# Recognizing a mixed apolar and charged surface on a streptococcal NrdI-like protein

A surface that mixes apolar and charged groups asks two things of a binder: it must shield the apolar side chains from water, and it must supply partners for the polar groups it covers. The putative NrdI-like protein from Streptococcus poses this problem to a nanobody, at a site built from helices, a strand and loops. All structures and binding outcomes here are computational estimates, and none has been measured.

Target sequence: MITLVFYSLTGQCRRFVDKLGLLDTSIELKSTANYPRMTSPFILLVPSYDDSDVELVDDFLTENVALCQGLLGSGNRNFGPEFCKTARRYAQTYGLPILHEFEFNGTDQDLEYVKGILSHES

Starting nanobody: QVQLQESGGGLVQPGGSLRLSCAASGFTIEIATMSWVRQAPGEGREWVSDILPIGGATFYADSVKGRFTIARDNVKNTLYLLMDSLKSDDTAVYYCARRERGPGGGNLEGLHWGQGTQVTVSS

In silico complex, binder last:
Amino acid sequence: MITLVFYSLTGQCRRFVDKLGLLDTSIELKSTANYPRMTSPFILLVPSYDDSDVELVDDFLTENVALCQGLLGSGNRNFGPEFCKTARRYAQTYGLPILHEFEFNGTDQDLEYVKGILSHES
Amino acid sequence: QVQLQESGGGLVQPGGSLRLSCAASGFTIEIATMSWVRQAPGEGREWVSDILPIGGATFYADSVKGRFTIARDNVKNTLYLLMDSLKSDDTAVYYCARRERGPGGGNLEGLHWGQGTQVTVSS
């Protein structure tokens, strides 16, 4: 199973990872925690925030992009064209694929789709 | 210029098989999420299948699981849909699509569409 790395400012991404049953085996990026340089492939889950609110994630990804296999975005469709804007910016900036986008903490269908992504060896 | 050209459709009897092809140009198919989507007469478009870049994870609508197989040939830059055990309900125009943004699976946002190929399953 590929490693999941996630950031969660308001708890929505954290709740998604909890519903996956992967909270104990996933890496949460926190402002107060040291995060390791990755040594294995991973998928990055990010919420949609202003650029100043995700500088921690920017720094992590700059150091680890070579092992990043793709992005998952959490957003709010009420933002229209800015739905999942953080994941979309990373996709464009780093040439990474967006593997799935969902709202808030996701539906059962979102959980099933992402479980399939994480179970696939790369 | 991104272009997608489907082929391989036709008339087939129930229980039969077809292989659809989608020749891609203007991008490398291996690094994109690719989709098949179909539209039956008088219906909205229905997602059929995705294949993800890199690891190549595949996903299917419940209506086609176990009968259809999505695949790609990176040398020929071509996407395929292998359809077995065809039913009359599979009659539709089948579109190849590059998923550029938006949620995957049943969500059809952020797709760049091909022109489509007709599949008709008739007894």
């Amino acid at each position: 199973m590929i490693t999941l790395v996630f950031y969660s400012l308001t708890g929505q991404c954290r709740r998604f990872v909890d519903k996956l049953g992967l909270l104990d085996t996933s890496i949460e990026l926190k402002s107060t925690a040291n995060y390791p340089r990755m040594t294995s492939p991973f998928i990055l889950l990010v919420p949609s925030y202003d650029d100043s609110d995700v500088e921690l994630v920017d720094d992590f990804l700059t150091e680890n992009v070579a092992l990043c296999q793709g992005l998952l975005g959490s957003g709010n469709r009420n933002f229209g064209p800015e739905f999942c804007k953080t994941a979309r910016r990373y996709a464009q900036t780093y040439g990474l694929p967006i593997l799935h986008e969902f709202e808030f903490n996701g539906t059962d269908q979102d959980l099933e789709y992402v479980k399939g992504i994480l179970s696939h060896e790369s | 210029q991104v272009q997608l050209q489907e082929s391989g459709g036709g008339l087939v009897q129930p229980g039969g098989s077809l292989r659809l092809s989608c020749a891609a140009s203007g991008f490398t198919i291996e690094i994109a999420t690719m989709s098949w989507v179909r539209q039956a007469p008088g219906e909205g478009r229905e997602w059929v299948s995705d294949i993800l870049p890199i690891g190549g994870a595949t996903f299917y609508a419940d209506s086609v699981k176990g009968r259809f197989t999505i695949a790609r040939d990176n040398v020929k830059n071509t996407l395929y849909l292998l359809m077995d055990s065809l039913k009359s309900d599979d009659t539709a125009v089948y579109y190849c699509a590059r998923r550029e943004r938006g949620p995957g699976g049943g969500n059809l946002e952020g797709l760049h569409w091909g022109q489509g190929t007709q599949v008709t399953v008739s007894s």

Numbering is sequential along each chain and follows no antibody scheme. In the starting model, the nanobody's CDR2 loop covers target Pro97, Leu99, Tyr113, Gly116, Ile117 and His120. Its CDR3 loop runs along the target strand at His100 and Glu101 and meets target Arg77 and Arg88. Each round makes one or more swaps in the template, the best design so far, and is judged against it.

## The CDR2 patch and the CDR3 backbone

Round 1 combines p.Phe59Leu/p.Asn107Arg and is expected to hurt. In the template, binder Phe59 lies against target Tyr113, Gly116 and Ile117, while binder Asn107 grazes target Arg77. The variant cannot be placed reliably on the target. Repulsion between the two arginines is plausible, but neither swap is isolated.

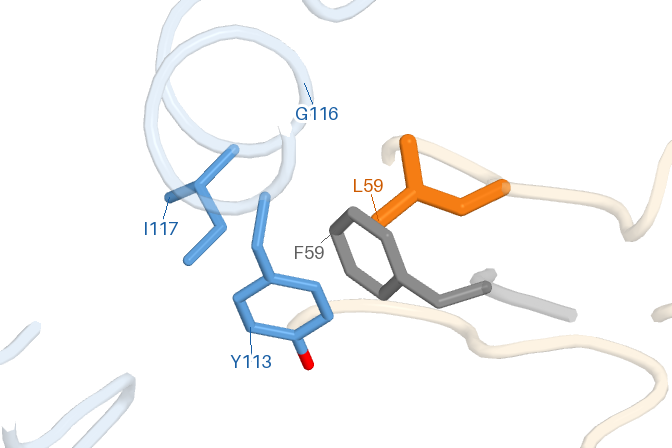
The p.Phe59Leu swap, with the old side chain in gray, the new one in orange, and target Tyr113, Gly116 and Ile117 in blue. Throughout, dashed lines are the polar contacts of just the one model drawn; a bond that most other predictions lack is treated as absent in the text.

In round 2, p.Arg101Trp/p.Gly104Pro is computed to be unfavorable. Binder Arg101 rests against target Arg88, and the backbone of binder Gly104 hydrogen-bonds to target His100. The new contacts are uncertain, and either the bulky indole or proline's constrained backbone could disturb the loop.

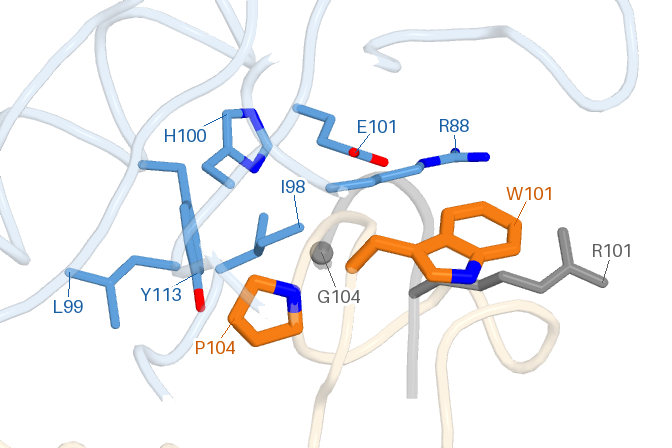
The p.Arg101Trp/p.Gly104Pro swaps near target Arg88, His100 and Glu101.

Round 3 makes p.Gly102Val alone, which is expected to hurt. Binder Gly102 forms a backbone hydrogen bond with target Glu101, and with valine the model finds no dependable binding position. A branched side chain probably crowds this close approach or disfavors the backbone shape it needs.

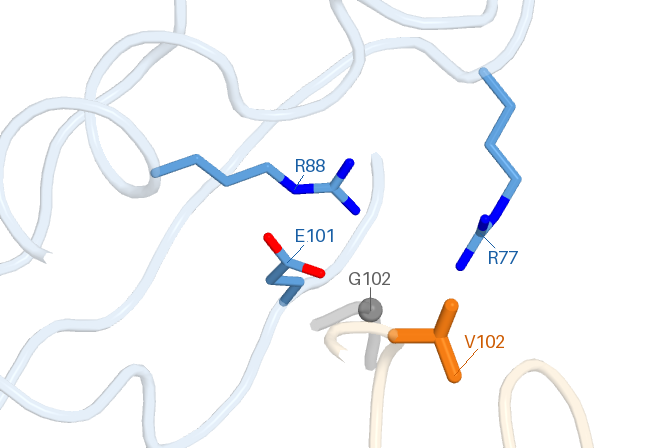
The p.Gly102Val swap with target Arg77, Arg88 and Glu101.

The swap in round 4, p.Ala57Leu, is computed to be unfavorable. The methyl group of binder Ala57 sits against target His120. Leucine's contacts are unresolved, but the result suggests little spare room there.

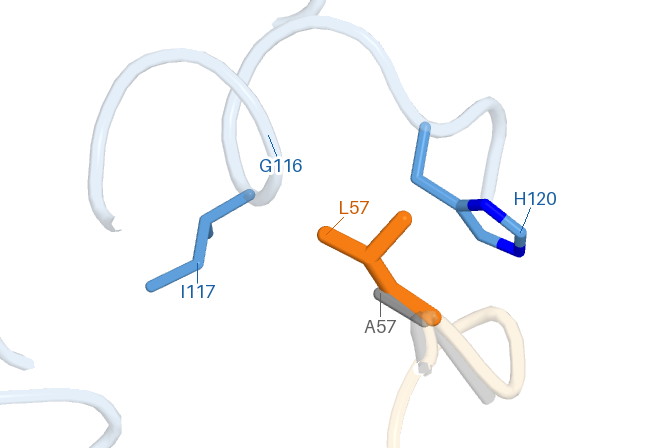
The p.Ala57Leu variant laid onto the template's pose, with target Gly116, Ile117 and His120.

Round 5, p.Phe59Ile, is computed to be about neutral, so the template keeps phenylalanine. Isoleucine still meets target Tyr113 and Gly116 but misses Ile117. Elsewhere, binder Asp50 gains packing against target Tyr113 and binder Pro103 against target Arg77, while binder Pro53 loses target Leu99. These shifts may offset each other, and an aromatic ring appears dispensable.

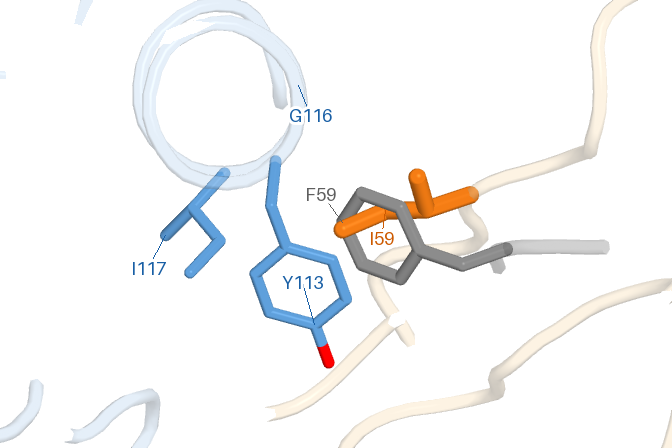
The p.Phe59Ile swap beside target Tyr113, Gly116 and Ile117.

In round 6, p.Gly104Leu is expected to hurt. The glycine's backbone bonds to target His100, whereas the leucine variant has no well-defined placement. Together with the earlier proline variant, this suggests that the position depends on glycine's small size or flexibility.

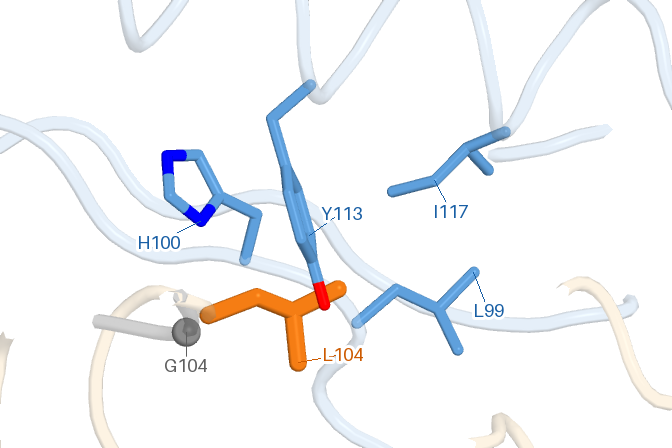
The p.Gly104Leu variant laid onto the template's pose, with target Leu99, His100, Tyr113 and Ile117.

## CDR3 and the target's arginines

Round 7 introduces p.Asn107Ser, computed to be unfavorable. Binder Asn107 only brushes target Arg77, yet serine leaves the complex poorly defined. So light a contact does not explain the result.

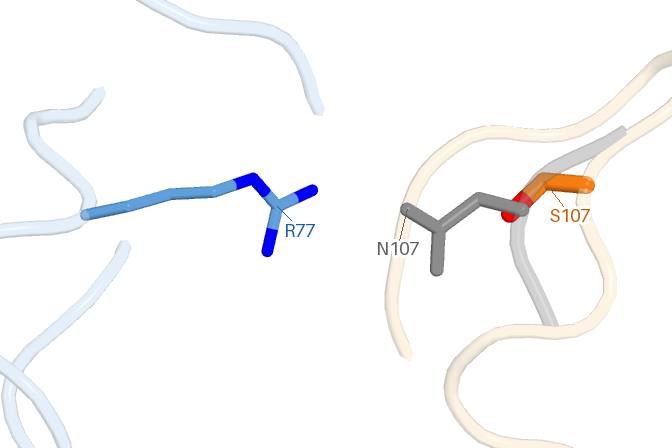
The p.Asn107Ser swap near target Arg77.

Round 8 introduces p.Arg101Ala, which is expected to help and enters the template. Binder Arg101 presses against target Arg88, bringing two positive charges together. Alanine makes only glancing contact with target Arg88 and Glu101. Relief of repulsion probably outweighs the lost packing, a reminder that a close contact can carry a cost.

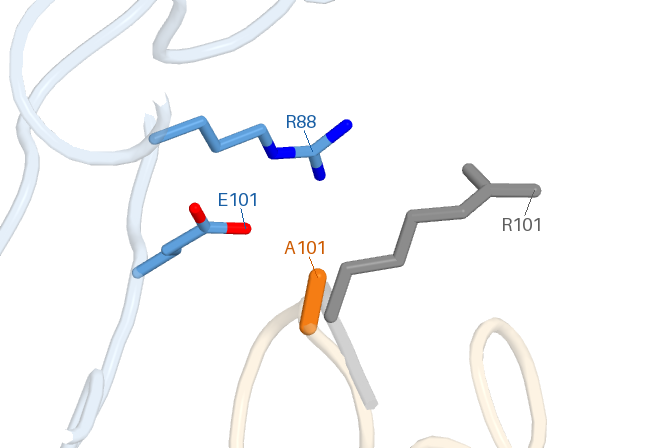
The p.Arg101Ala swap with target Arg88 and Glu101.

In round 9, p.Gly102Val/p.Pro103Gly is computed to be strongly unfavorable. Both binder residues engage target Glu101, the glycine through its backbone and the proline by packing. No reliable arrangement emerges for the variant. Valine is already unfavorable alone, and removing the proline ring may also loosen the loop, though the changed template prevents a clean comparison.

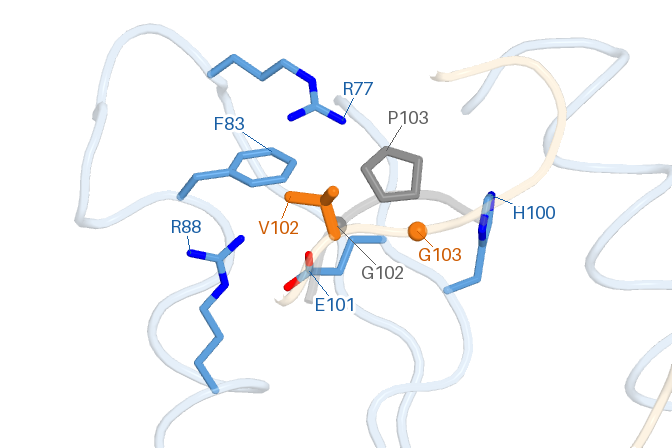
The p.Gly102Val/p.Pro103Gly swaps among target Arg77, Arg88, His100 and Glu101.

## Packing and polar contacts across both loops

Round 10 pairs p.Phe59Trp/p.Glu109Phe and is expected to hurt greatly. One swap enlarges the ring lying against target Tyr113, Gly116 and Ile117. The other removes the carboxylate that forms a salt bridge with target Arg77. With the variant's geometry uncertain, crowding and lost charge pairing are both possible causes.

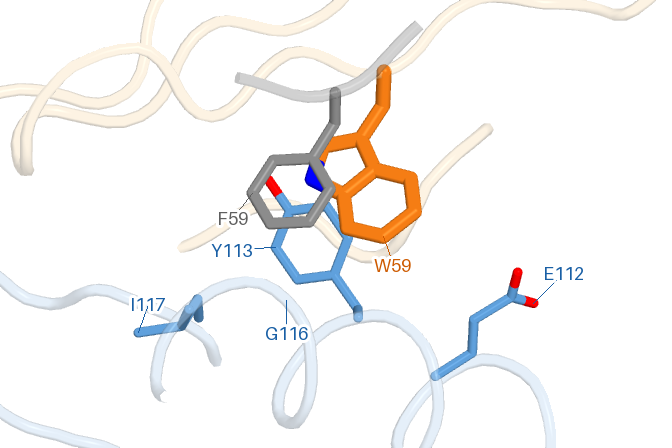
The p.Phe59Trp swap beside target Glu112, Tyr113, Gly116 and Ile117.

For round 11, p.Leu52Val/p.Ile54Thr, the computed effect is strongly unfavorable. In the template, binder Leu52 nestles against target Leu99 and Ile117, and binder Ile54 against target Gln69. The variant gives no trustworthy contacts, but shortening one side chain and making the other more polar plausibly weakens this apolar cover.

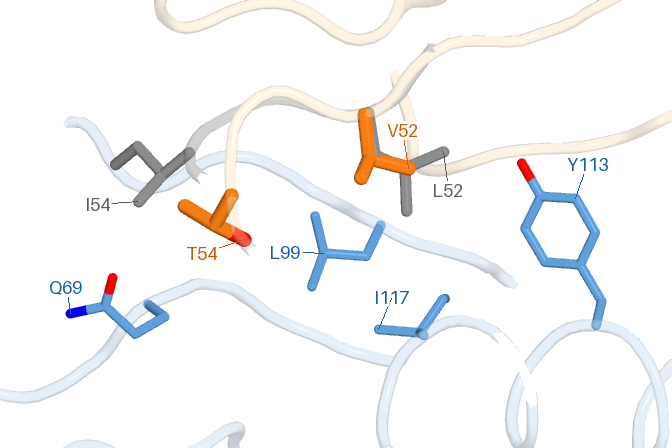
The p.Leu52Val/p.Ile54Thr variant laid onto the template's pose, with target Gln69, Leu99, Tyr113 and Ile117.

In round 12, p.Gly102His is expected to hurt badly. The backbone hydrogen bond to target Glu101 can no longer be assigned, because the whole placement is in doubt. Histidine and valine differ in shape and polarity, so the likely difficulty is having a side chain of any bulk here.

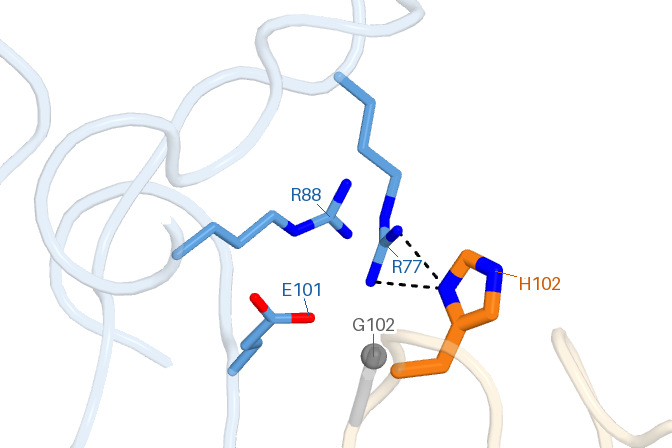
The p.Gly102His swap with target Arg77, Arg88 and Glu101.

Round 13, p.Gly55Ile/p.Gly102Ile, is computed to be highly unfavorable. These glycines make backbone hydrogen bonds to target His120 and Glu101, respectively, and the variant adopts no convincing position. The sensitivity of binder position 102 could account for this, so the round says little about position 55.

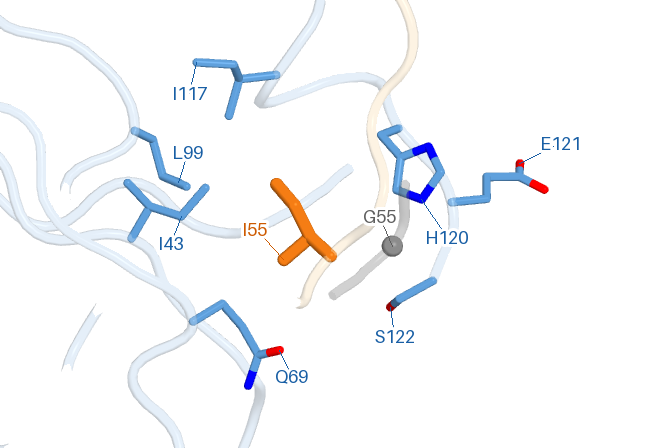
The p.Gly55Ile swap among target Gln69, Leu99, Ile117 and His120.

## CDR1 and the margins of the interface

In round 14, p.Ile31Arg is expected to help, and it joins Ala101 in the template. Both the old and the new side chain merely skim target Pro97, so the contacts do not explain the gain. A charged group may simply suit this peripheral position better than an apolar one.

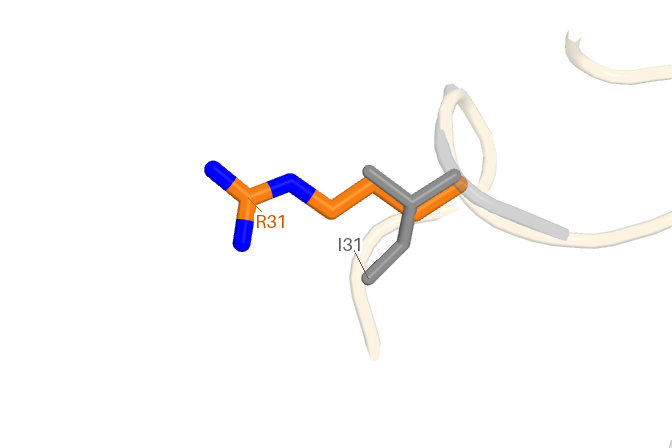
The p.Ile31Arg swap, with no target residue close enough to be drawn.

Round 15 makes p.Ala101Gly, computed to be unfavorable. In the current template, binder Ala101 sits against target Arg88, whereas glycine only grazes Arg88 and Glu101. Binder Leu52 gains contact with target Tyr113, and binder Gly102 gains a backbone-to-backbone hydrogen bond with target Glu101, but these do not compensate. The methyl group may provide useful packing or restrain a glycine-rich loop.

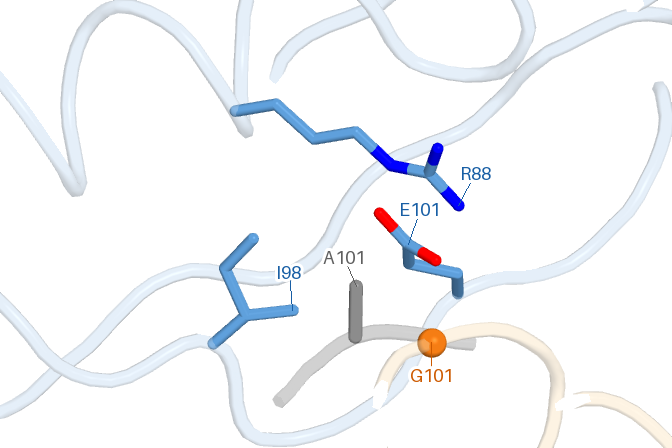
The p.Ala101Gly swap near target Arg88, Ile98 and Glu101.

Round 16 combines p.Ile29Phe/p.Gly55Ile and is computed to be favorable, so both swaps are carried forward. Binder position 29 has no persistent target contact before or after. Binder Gly55 only brushes target His120 and Glu121 in this template, while isoleucine fits against Gln69 and Ile117 and makes a backbone hydrogen bond to His120. Binder Ile54 meanwhile loses contact with target Leu99. The added packing at position 55 is a plausible explanation, but the gain belongs to the pair.

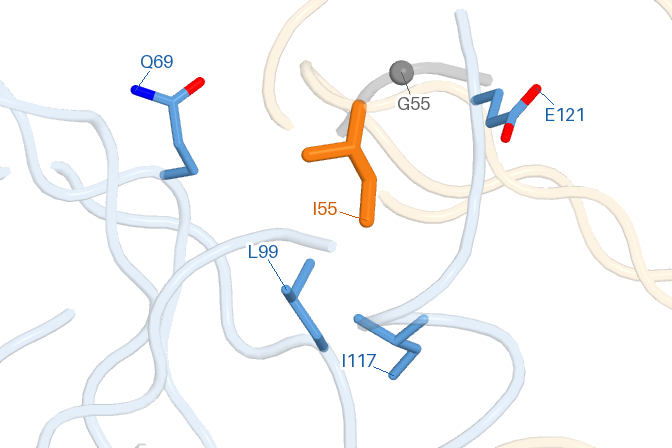
The p.Gly55Ile swap with target Gln69, Leu99, Ile117 and Glu121.

## Around target Gln69 and Arg77

In round 17, p.Ile55Val/p.Gly105Leu is expected to hurt severely. Valine shortens the side chain that reaches target Gln69 and Ile117, and leucine adds bulk where binder Gly105 lightly touches target Tyr113. The resulting complex is too uncertain to distinguish lost packing from crowding.

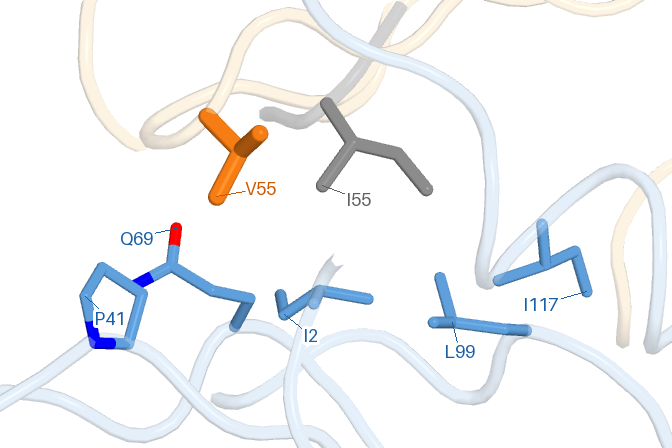
The p.Ile55Val swap near target Gln69, Leu99 and Ile117.

Round 18, p.Gly102Pro/p.Glu109Val, is computed to be strongly unfavorable. Proline constrains the backbone that bonds to target Glu101 and removes its amide hydrogen, while valine cannot form the salt bridge to target Arg77. The variant has no settled placement, and either change could be responsible.

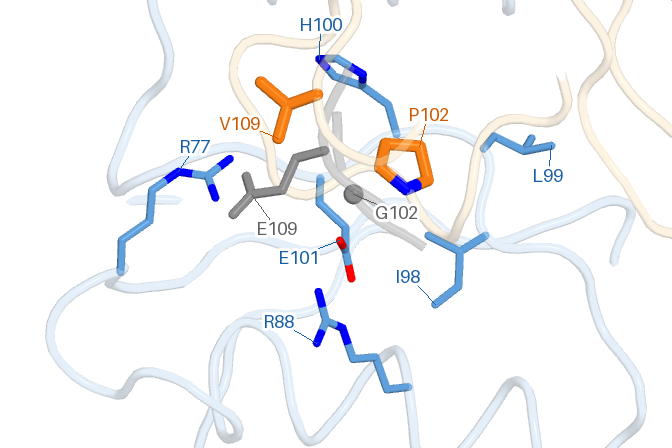
The p.Gly102Pro/p.Glu109Val swaps with target Arg77, Arg88, His100 and Glu101.

## The interface as a whole

The best design carries p.Ile29Phe/p.Ile31Arg/p.Gly55Ile/p.Arg101Ala and is computed to be far more favorable than the start.

Final nanobody: QVQLQESGGGLVQPGGSLRLSCAASGFTFERATMSWVRQAPGEGREWVSDILPIIGATFYADSVKGRFTIARDNVKNTLYLLMDSLKSDDTAVYYCARREAGPGGGNLEGLHWGQGTQVTVSS

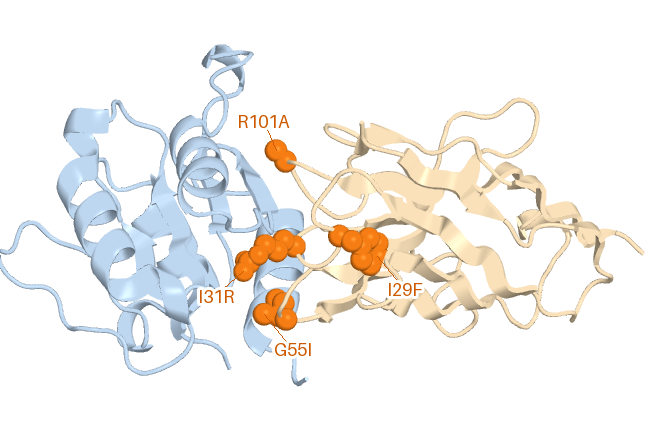
The final complex, with the target in pale blue, the binder in pale orange and the side chains that differ from the start as orange spheres.

Its interface is modelled with confidence. Here binder Arg31 hydrogen-bonds to the backbone of target Gly95, a contact not seen when that swap first appears.

In CDR2, the predictions favor closely fitted apolar side chains. Binder Leu52, Pro53, Ile54 and Ile55 cover target Gln69, Pro97, Leu99 and Ile117, although the evidence for Ile55 is shared with Phe29. Binder position 57 prefers alanine to leucine against target His120, and position 59 accepts phenylalanine or isoleucine. Binder Asp50 adds a hydrogen bond to target Tyr113, whose value is untested. In CDR1, arginine is preferred to isoleucine at position 31.

In CDR3, the predictions favor a backbone that can approach the target strand, with glycines at binder positions 102 and 104 flanking Pro103. They also favor keeping Asn107 and the acidic Glu109 near target Arg77, though Glu109 is only ever changed alongside another residue. Opposite target Arg88, a small, neutral alanine at binder position 101 fares best. The main things to avoid are a positive charge facing that arginine, bulk on the strand-binding glycines, and a thinner apolar cover in CDR2.